# Side-chain changes in a minibinder against the KH domain of Era

The target was the type-2 KH domain of the GTPase Era from Thermosipho melanesiensis.

Target sequence: TYEEIPHSVAVIVEEIKERDNGILYIRANIYVDRNSQKGIIIGNKGTMIKKIGQNARQEIEYLVGGKVFLDLHVKVKR

Starting design: MSKEEKKKRKKRIALAKILLVFILFGGFVYANIKRKAKNKKEREELKKNFRKQFENMKKDLREEAKKFGAKEEYDDLAEEYEKFMEELLQ

This is the structural model for those sequences.
């Protein structure tokens, strides 16, 4: 099913791989509708996206039982 | 690596992906709700849209979890995020 929802977000995991040192590398893009939403999720001097990323890394490390490197990028859908 | 071990690895990777999607969506919602605190009417419409997005996302992620035999683990994870989202969007 498909639907247009204002202020939507799409999270796309581009890559997941275990590196030689045992660290799980994850690259994900966060697609937002507008530049204003990009600014909101990044926050002043990047503080919001850093907080989100740190929380995500910790919870994923707990789930997988190992170290994780999380590489996040915020992009506008257009 | 045995067939069973490969299957467990794919299941674990699928669950990590699902968890990441939940957390990033939640962070996006949190950031937007925090920013819109003063515009009550706009905030309520935003919350309505996020609830709809969340419901659709849960359906898509559930199908992904079933594909890798992770339905039970997914249900536990989704229940936790339903509670979190309920608090955030009320």

The starting design was a helical minibinder of 90 residues. Its first helix lay along a largely nonpolar surface between the target's strands and helices, presenting Leu20, Val21, Leu24, Phe25 and Phe28. Its second helix met the target's N-terminal loop, and its third offered a hydrogen bond from Tyr81 to the target's Glu59.

All structures and binding outcomes here were computed, and none was measured. Each step was compared with the baseline, the best design up to that point, and mutated positions always belong to the binder.

Step 1. Alanine went in place of Leu15, which had grazed the target's Leu63, and phenylalanine in place of Gly27, which had just reached its Ile52. The calculation strongly disfavored the pair. Ala15 rested against Leu63 and the new ring met the target's Ile30, Ile41, Met48 and Ile52, but the binder moved, pulling its Phe25 and Phe28 off the target's Val9. The ring may have wedged the helix out of position.

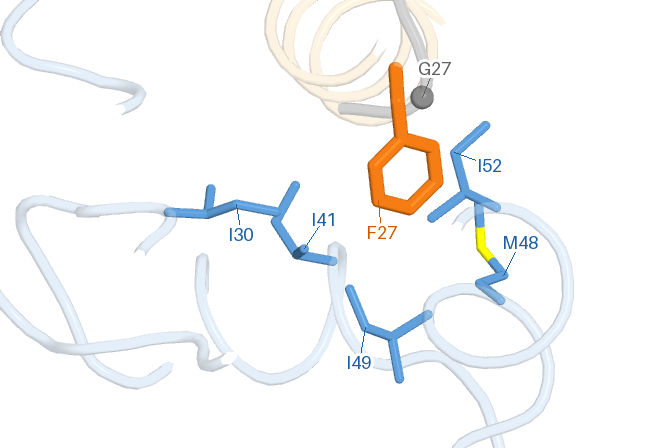
Phenylalanine in place of Gly27 near the target's Ile30, Ile41, Met48 and Ile52, with the old residue gray, the new one orange and the target blue. Dashes in these pictures mark polar contacts in a single prediction; the text goes by what most predictions agree on, which may be fewer bonds.

Step 2. The starting design next received tyrosine in place of Lys17 and isoleucine in place of Tyr30, residues that had touched the target's Val13 and Met48, respectively. The result was a large predicted loss. The binder could not be placed reliably, so there were no trustworthy contacts to explain it.

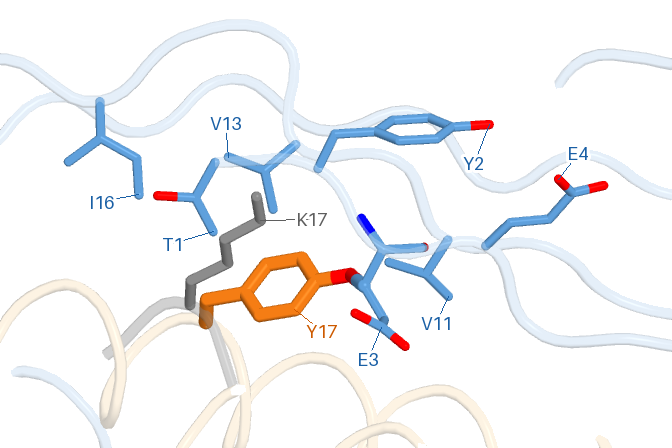
Tyrosine in place of Lys17, with the target's Val11, Val13 and Ile16.

Step 3. Phenylalanine was tried in place of Ile13, which had leaned on the target's Ile16, and methionine in place of Leu19, which had lain against its Glu59, Ile60 and Leu63. The pair was predicted to improve binding and became the baseline. Phe13 kept Ile16 and also reached the target's Leu24, while Met19 retained the leucine's partners. The ring plausibly covered more nonpolar surface, although the flexible methionine may also have helped.

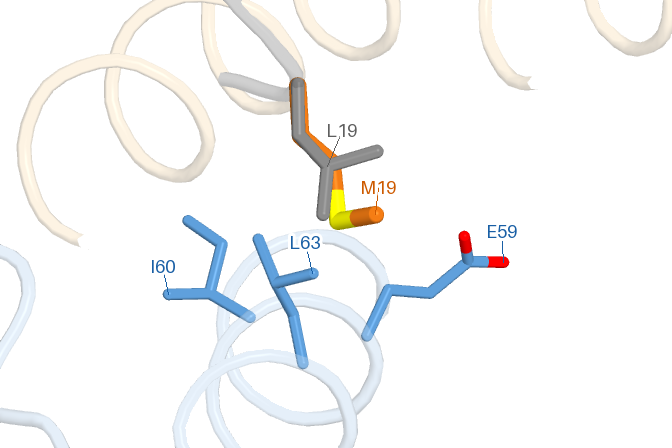
Methionine in place of Leu19, beside the target's Glu59, Ile60 and Leu63.

Step 4. This step put proline in place of Arg9, by then only brushing the target's Glu18, and threonine in place of Phe28, which sat among its His7, Val9, Val32, Gln37 and Ile41. The change was computed to be unfavorable. Pro9 made no lasting contact, and Thr28 reached only Val9 and Ile41. Threonine probably underfilled the pocket, and proline, lacking a backbone NH, may have disturbed the helix.

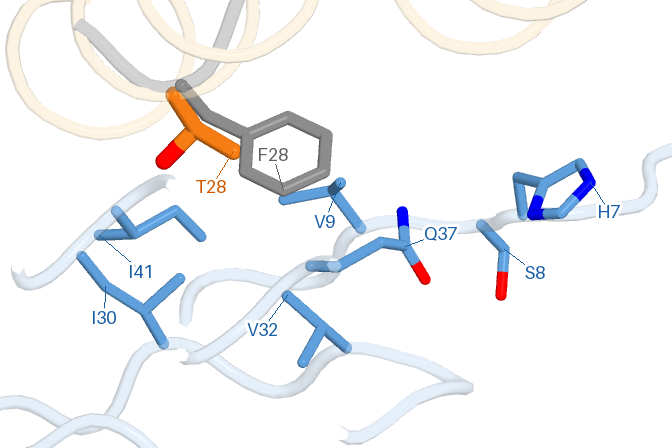
Threonine in place of Phe28, amid the target's Val9, Val32, Gln37 and Ile41.

Step 5. Arginine went in place of Phe25, a neighbor of the target's Val9, and phenylalanine in place of Tyr81, the hydrogen-bond partner of its Glu59. The mutations were predicted to impair binding greatly. Arg25 bonded to the Val9 backbone and touched the target's Val11, while Phe81 lost hold of Glu59. The binder settled differently, drawing its Phe28 away from the target's Val32 and Gln37. A charge on this nonpolar strand surface may have cost more than the new bond returned.

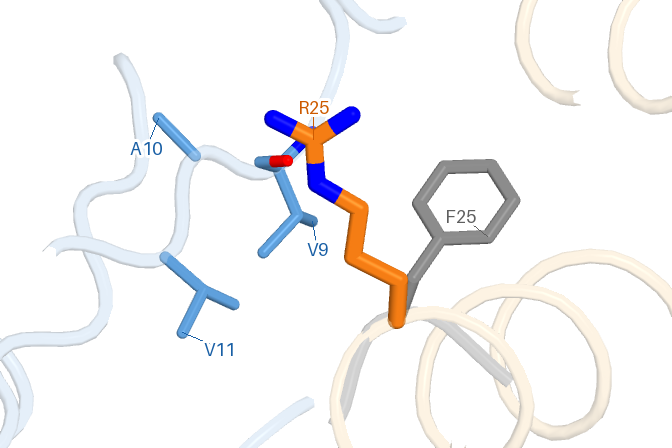
Arginine in place of Phe25, along the target's Val9, Ala10 and Val11.

Step 6. Alanine was placed at Ile23, which had touched the target's Ala56 and Glu59, and tyrosine in place of Phe28, in the pocket by its Val32 and Ile41. A large predicted loss followed. Ala23 kept only Ala56, Tyr28 formed a hydrogen bond to the target's Gln37, and the binder shifted. Either the lost bulk at position 23 or the hydroxyl's demand for room could have been responsible.

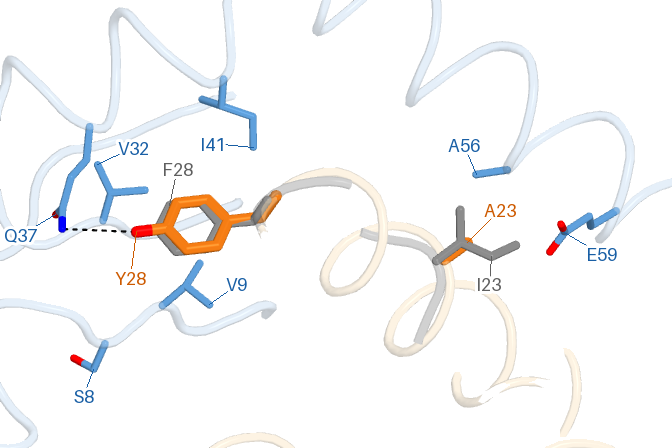
Tyrosine in place of Phe28 and alanine in place of Ile23, with the target's Val32, Gln37, Ala56 and Glu59.

Step 7. Phenylalanine went in place of Met19, which lay on the target's Glu59, Ile60 and Leu63, and isoleucine in place of Leu24, which met its Val11, Ile30 and Leu72. Predicted binding was essentially unchanged, and the baseline stayed. Phe19 gave up Ile60, Ile24 gave up Leu72, and the binder's Tyr81 lost its hydrogen bond, while its Lys17 gained the target's Ile16. Both replacements remained hydrophobic, which may explain the tolerance.

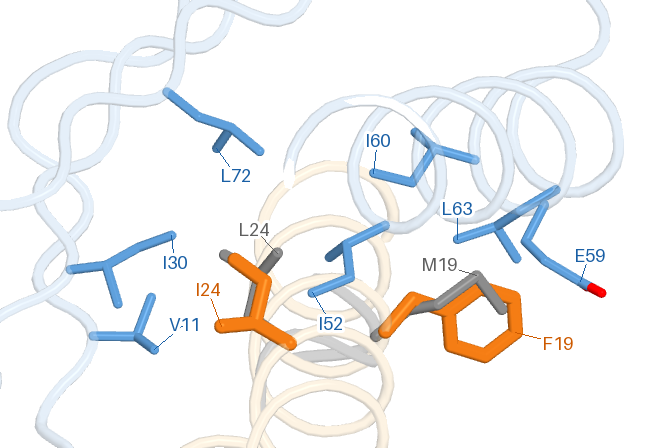
Isoleucine in place of Leu24 and phenylalanine in place of Met19, with the target's Val11, Ile30, Glu59 and Leu63.

Step 8. Isoleucine was tried in place of Leu20, which nestled against the target's Ile60 and Leu70, with arginine in place of Phe28, next to its Val9 and Val32. The calculation disfavored this by a wide margin and found no dependable binding arrangement. Burying a charge in a nonpolar pocket is generally costly, though the altered branching at position 20 may have contributed.

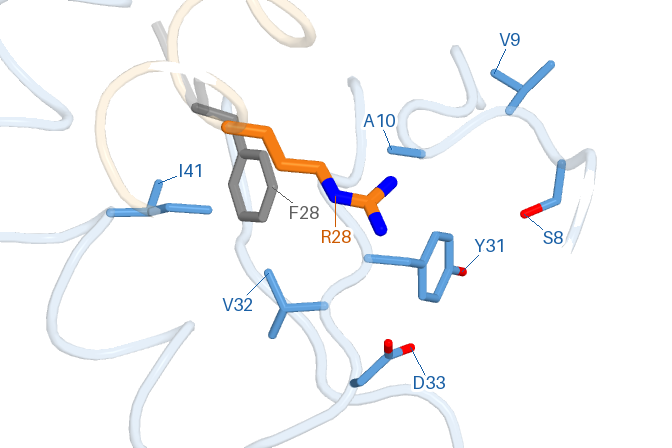
Arginine in place of Phe28, near the target's Val9, Val32 and Ile41.

Step 9. Tryptophan went in place of both Leu20, beside the target's Ile60 and Leu70, and Ala31, beside its Ile40 and Met48. Binding was predicted to be severely impaired. The binder's position became uncertain, perhaps because one or both of these closely fitted sites lacked room for so large a ring.

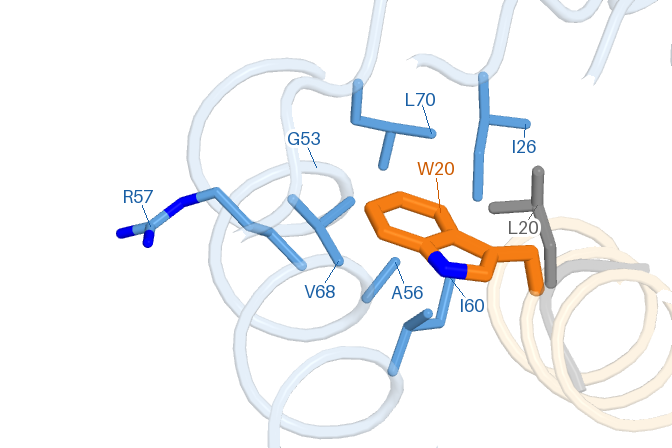
Tryptophan in place of Leu20, overlaid on the baseline's pose among the target's Ile26, Ala56, Ile60 and Leu70.

Step 10. The mutations were aspartate in place of Met19, against the target's Glu59, Ile60 and Leu63, and isoleucine in place of Tyr30, against its Met48. They were computed to be highly unfavorable. Asp19 still touched Ile60 and Leu63 but brought a negative charge close to Glu59. The new isoleucine stayed clear of the target, and the binder's Leu20 slipped off Ile60. Charge repulsion was a likely contributor.

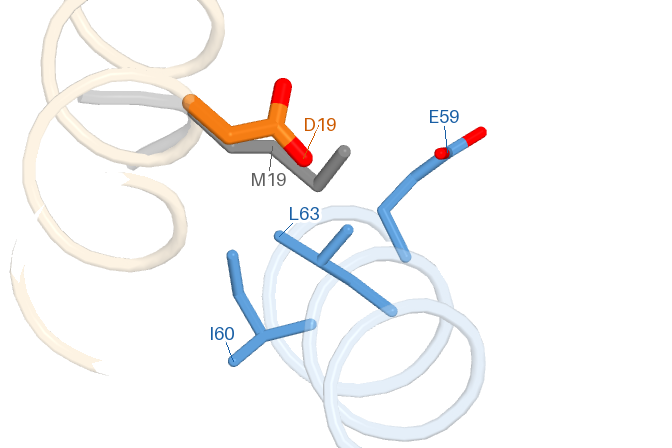
Aspartate in place of Met19, beside the target's Glu59, Ile60 and Leu63.

Step 11. Leucine went in place of Lys17, which rested on the target's Val13, and alanine in place of Ile23, which spanned its Ala56 and Glu59. The predicted loss was large, and no credible placement emerged. Together with step 6, this suggested that alanine was too short for position 23, although it was never tried alone.

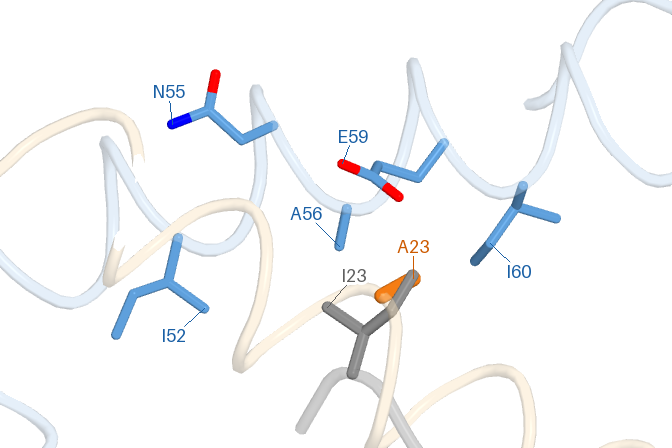
Alanine in place of Ile23, facing the target's Asn55, Ala56 and Glu59.

Step 12. Asparagine was introduced in place of Phe28, in the pocket by the target's Val32 and Ile41, and in place of Gln53, which touched its Ser8 and bonded to its Val9 backbone. The calculation disfavored the pair. Asn28 held only Ile41, Asn53 disengaged, and the binder moved, its Leu46 and Lys52 leaving the target's N-terminal loop. Both asparagines were probably too short to do their predecessors' jobs.

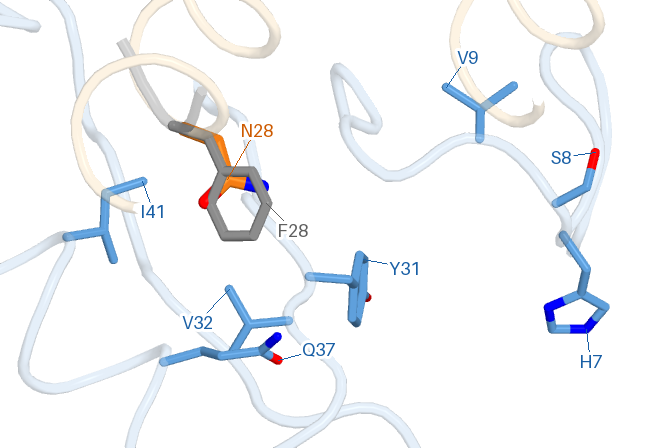
Asparagine in place of Phe28, with the target's Val9, Val32, Gln37 and Ile41.

Step 13. Isoleucine went in place of Val21, a partner of the target's Val11, and glutamate in place of Leu24, enclosed by its Val11, Ile30 and Leu72. This was predicted to impair binding sharply, and the complex could not be modelled with confidence. Since position 24 had accepted isoleucine in step 7, a charge among these hydrocarbon side chains was the likelier problem, though crowding at position 21 could not be excluded.

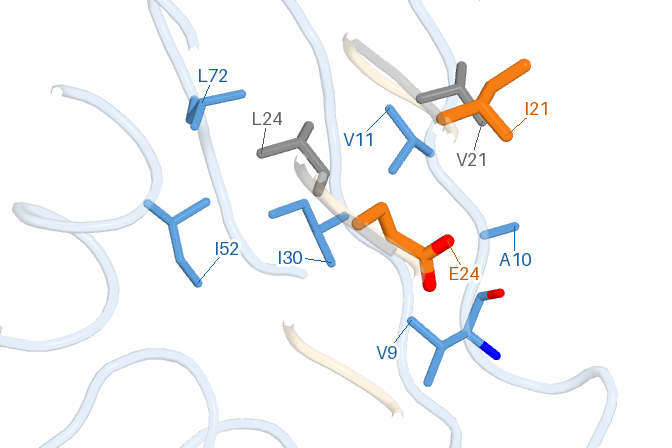
Glutamate in place of Leu24 and isoleucine in place of Val21, near the target's Val11, Ile30 and Leu72.

Step 14. The only mutation was glutamate in place of Lys17, which lay against the target's Val13. It was computed to be about neutral and was not carried forward. Glu17 still touched Val13, suggesting that the contact used the side chain's carbon stem and that the sign of the charge mattered little.

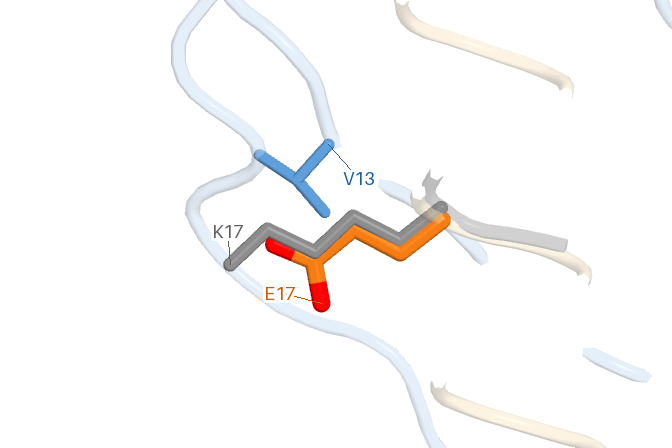
Glutamate in place of Lys17, next to the target's Val13.

Step 15. Isoleucine was tried in place of Phe28, whose partners included the target's Val32 and Gln37, and valine in place of Asn49, which touched its Ile5. The outcome was a large predicted loss. Ile28 met the target's Val9, Ile30 and Ile41 but missed Val32 and Gln37. Val49 lost contact, as did the binder's Phe25, Leu46 and Lys52. Hydrophobicity alone may not have substituted for a flat ring's reach, though the valine could share the blame.

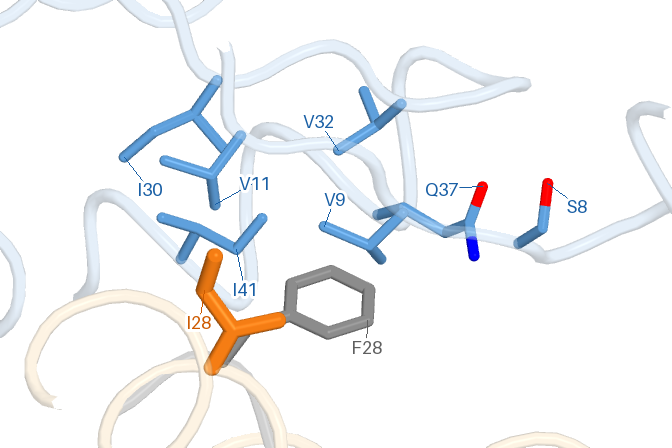
Isoleucine in place of Phe28, among the target's Val9, Ile30, Val32 and Ile41.

Step 16. Phenylalanine went in place of Ala16, which skimmed the target's Ile16, Ile60, Leu63 and Val64, and methionine in place of Phe28, in the pocket by its Val9 and Ile41. The pair was strongly disfavored by the calculation and left the binding arrangement unresolved. The closely surrounded alanine may have had little room to grow, and methionine may have filled the ring's pocket poorly.

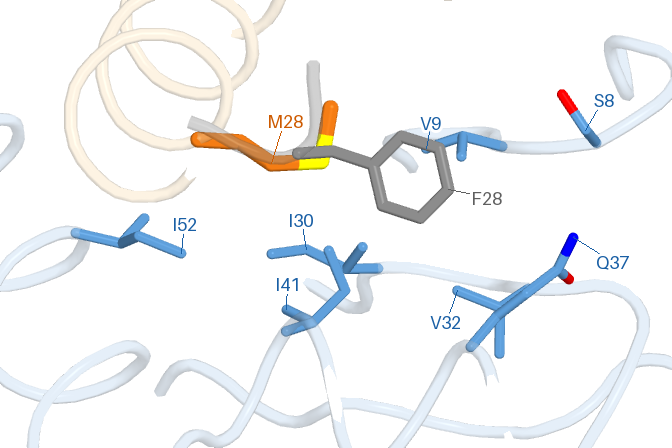
Methionine in place of Phe28, with the target's Val9, Val32, Gln37 and Ile41.

Step 17. Lysine went in place of Arg35, a loop residue on the target's Ile40, and glutamate in place of Leu46, which touched its His7. The pair gave a predicted gain and became the baseline. Lys35 kept Ile40, whereas Glu46 had no persistent partner on the target. These contacts did not explain the improvement.

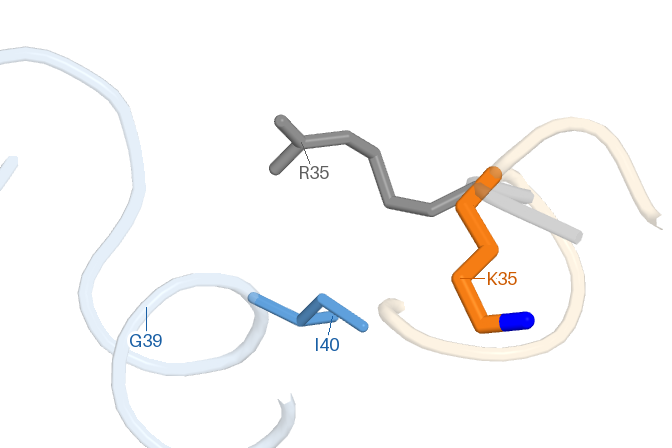
Lysine in place of Arg35, by the target's Gly39 and Ile40.

Step 18. Lysine was tried in place of Phe13, which covered the target's Ile16 and Leu24, and aspartate in place of Asn32, which touched its Ile40. The change was predicted to impair binding. Lys13 kept Ile16 but not Leu24, and Asp32 stayed on Ile40. Losing the ring's extra reach fitted the reading of step 3, although the new charge beside Ile40 may also have hurt.

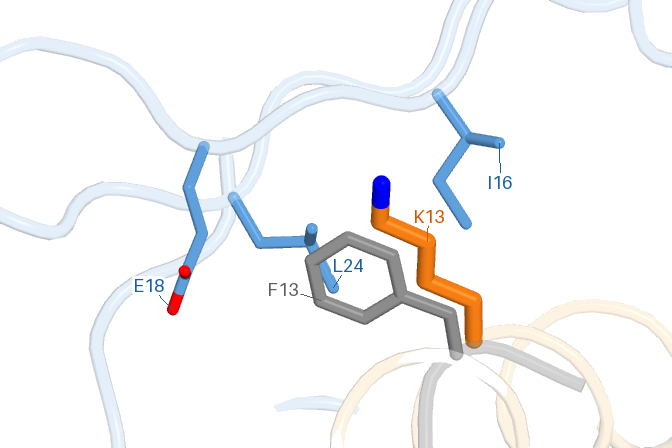
Lysine in place of Phe13, near the target's Ile16, Glu18 and Leu24.

Step 19. This step put lysine in place of Ile23, which sat against the target's Ala56 and Glu59. The mutation was computed to be favorable and was kept. Lys23 preserved both contacts and added a hydrogen bond to the target's Asn55 and a salt bridge to Glu59. The binder's Asn49 also touched the target's Ile5, while its Glu80 came near the like-charged Glu59. Lysine's carbon stem probably served as the isoleucine had, while its charged tip found polar partners.

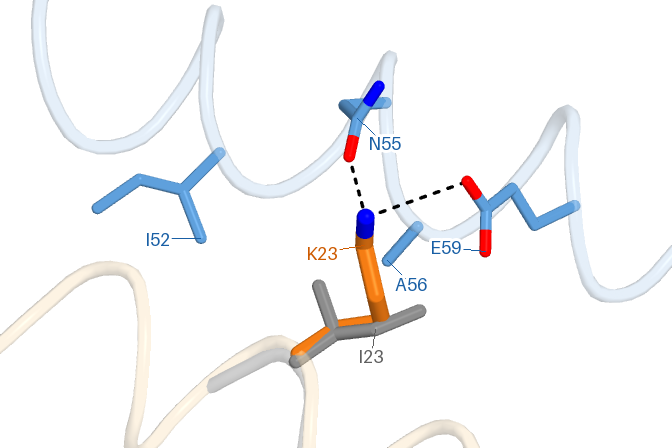
Lysine in place of Ile23, with the target's Asn55, Ala56 and Glu59.

The design from step 19 was the best overall. It carried Phe13, Met19, Lys23, Lys35 and Glu46, had a confidently modelled interface, and was predicted to bind far better than the starting design.

Final design: MSKEEKKKRKKRFALAKIMLVFKLFGGFVYANIKKKAKNKKEREEEKKNFRKQFENMKKDLREEAKKFGAKEEYDDLAEEYEKFMEELLQ

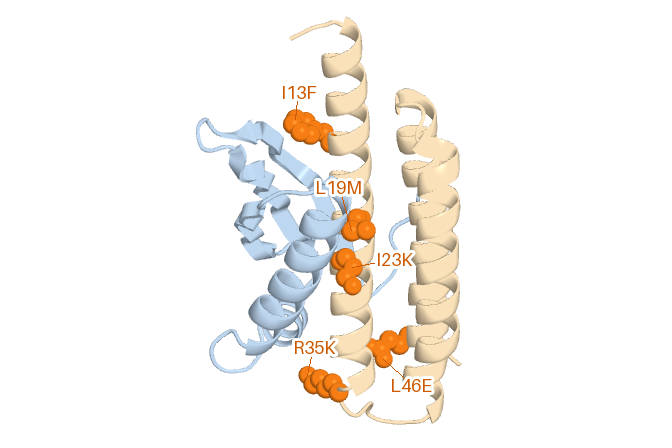
The final complex, with the target pale blue, the binder pale orange and the side chains that differ from the start as orange spheres.

The predictions favored a binder whose first helix carried a closely fitted hydrophobic face. Its Leu20 lay on the target's Ile26, Ile60 and Leu70, its Val21 and Phe25 on the Val9–Val11 strand, and its Leu24 against the target's Val11, Ile30 and Leu72. The binder's Phe28 filled the pocket formed by the target's Val9, Val32, Gln37 and Ile41. Every variant that replaced this ring was disfavored, although each carried a second mutation.

Around that core, the calculations favored an aromatic ring at binder position 13, an uncharged, hydrophobic side chain at 19, and small residues at 16, 27 and 31. The clearest single lesson was lysine at 23, long enough to cover the target's Ala56 and positively charged to pair with its Glu59. Position 17 accepted either charge, and the binder's Gln53 supplied a hydrogen bond to the target's backbone.

The predictions argued against charges in the core at positions 24, 25 and 28, an acid at 19 beside the target's Glu59, and large rings where the helix already lay close. Most of these warnings came from paired mutations and remain inferences. New contacts were a poor guide when they came with a displacement of the whole binder.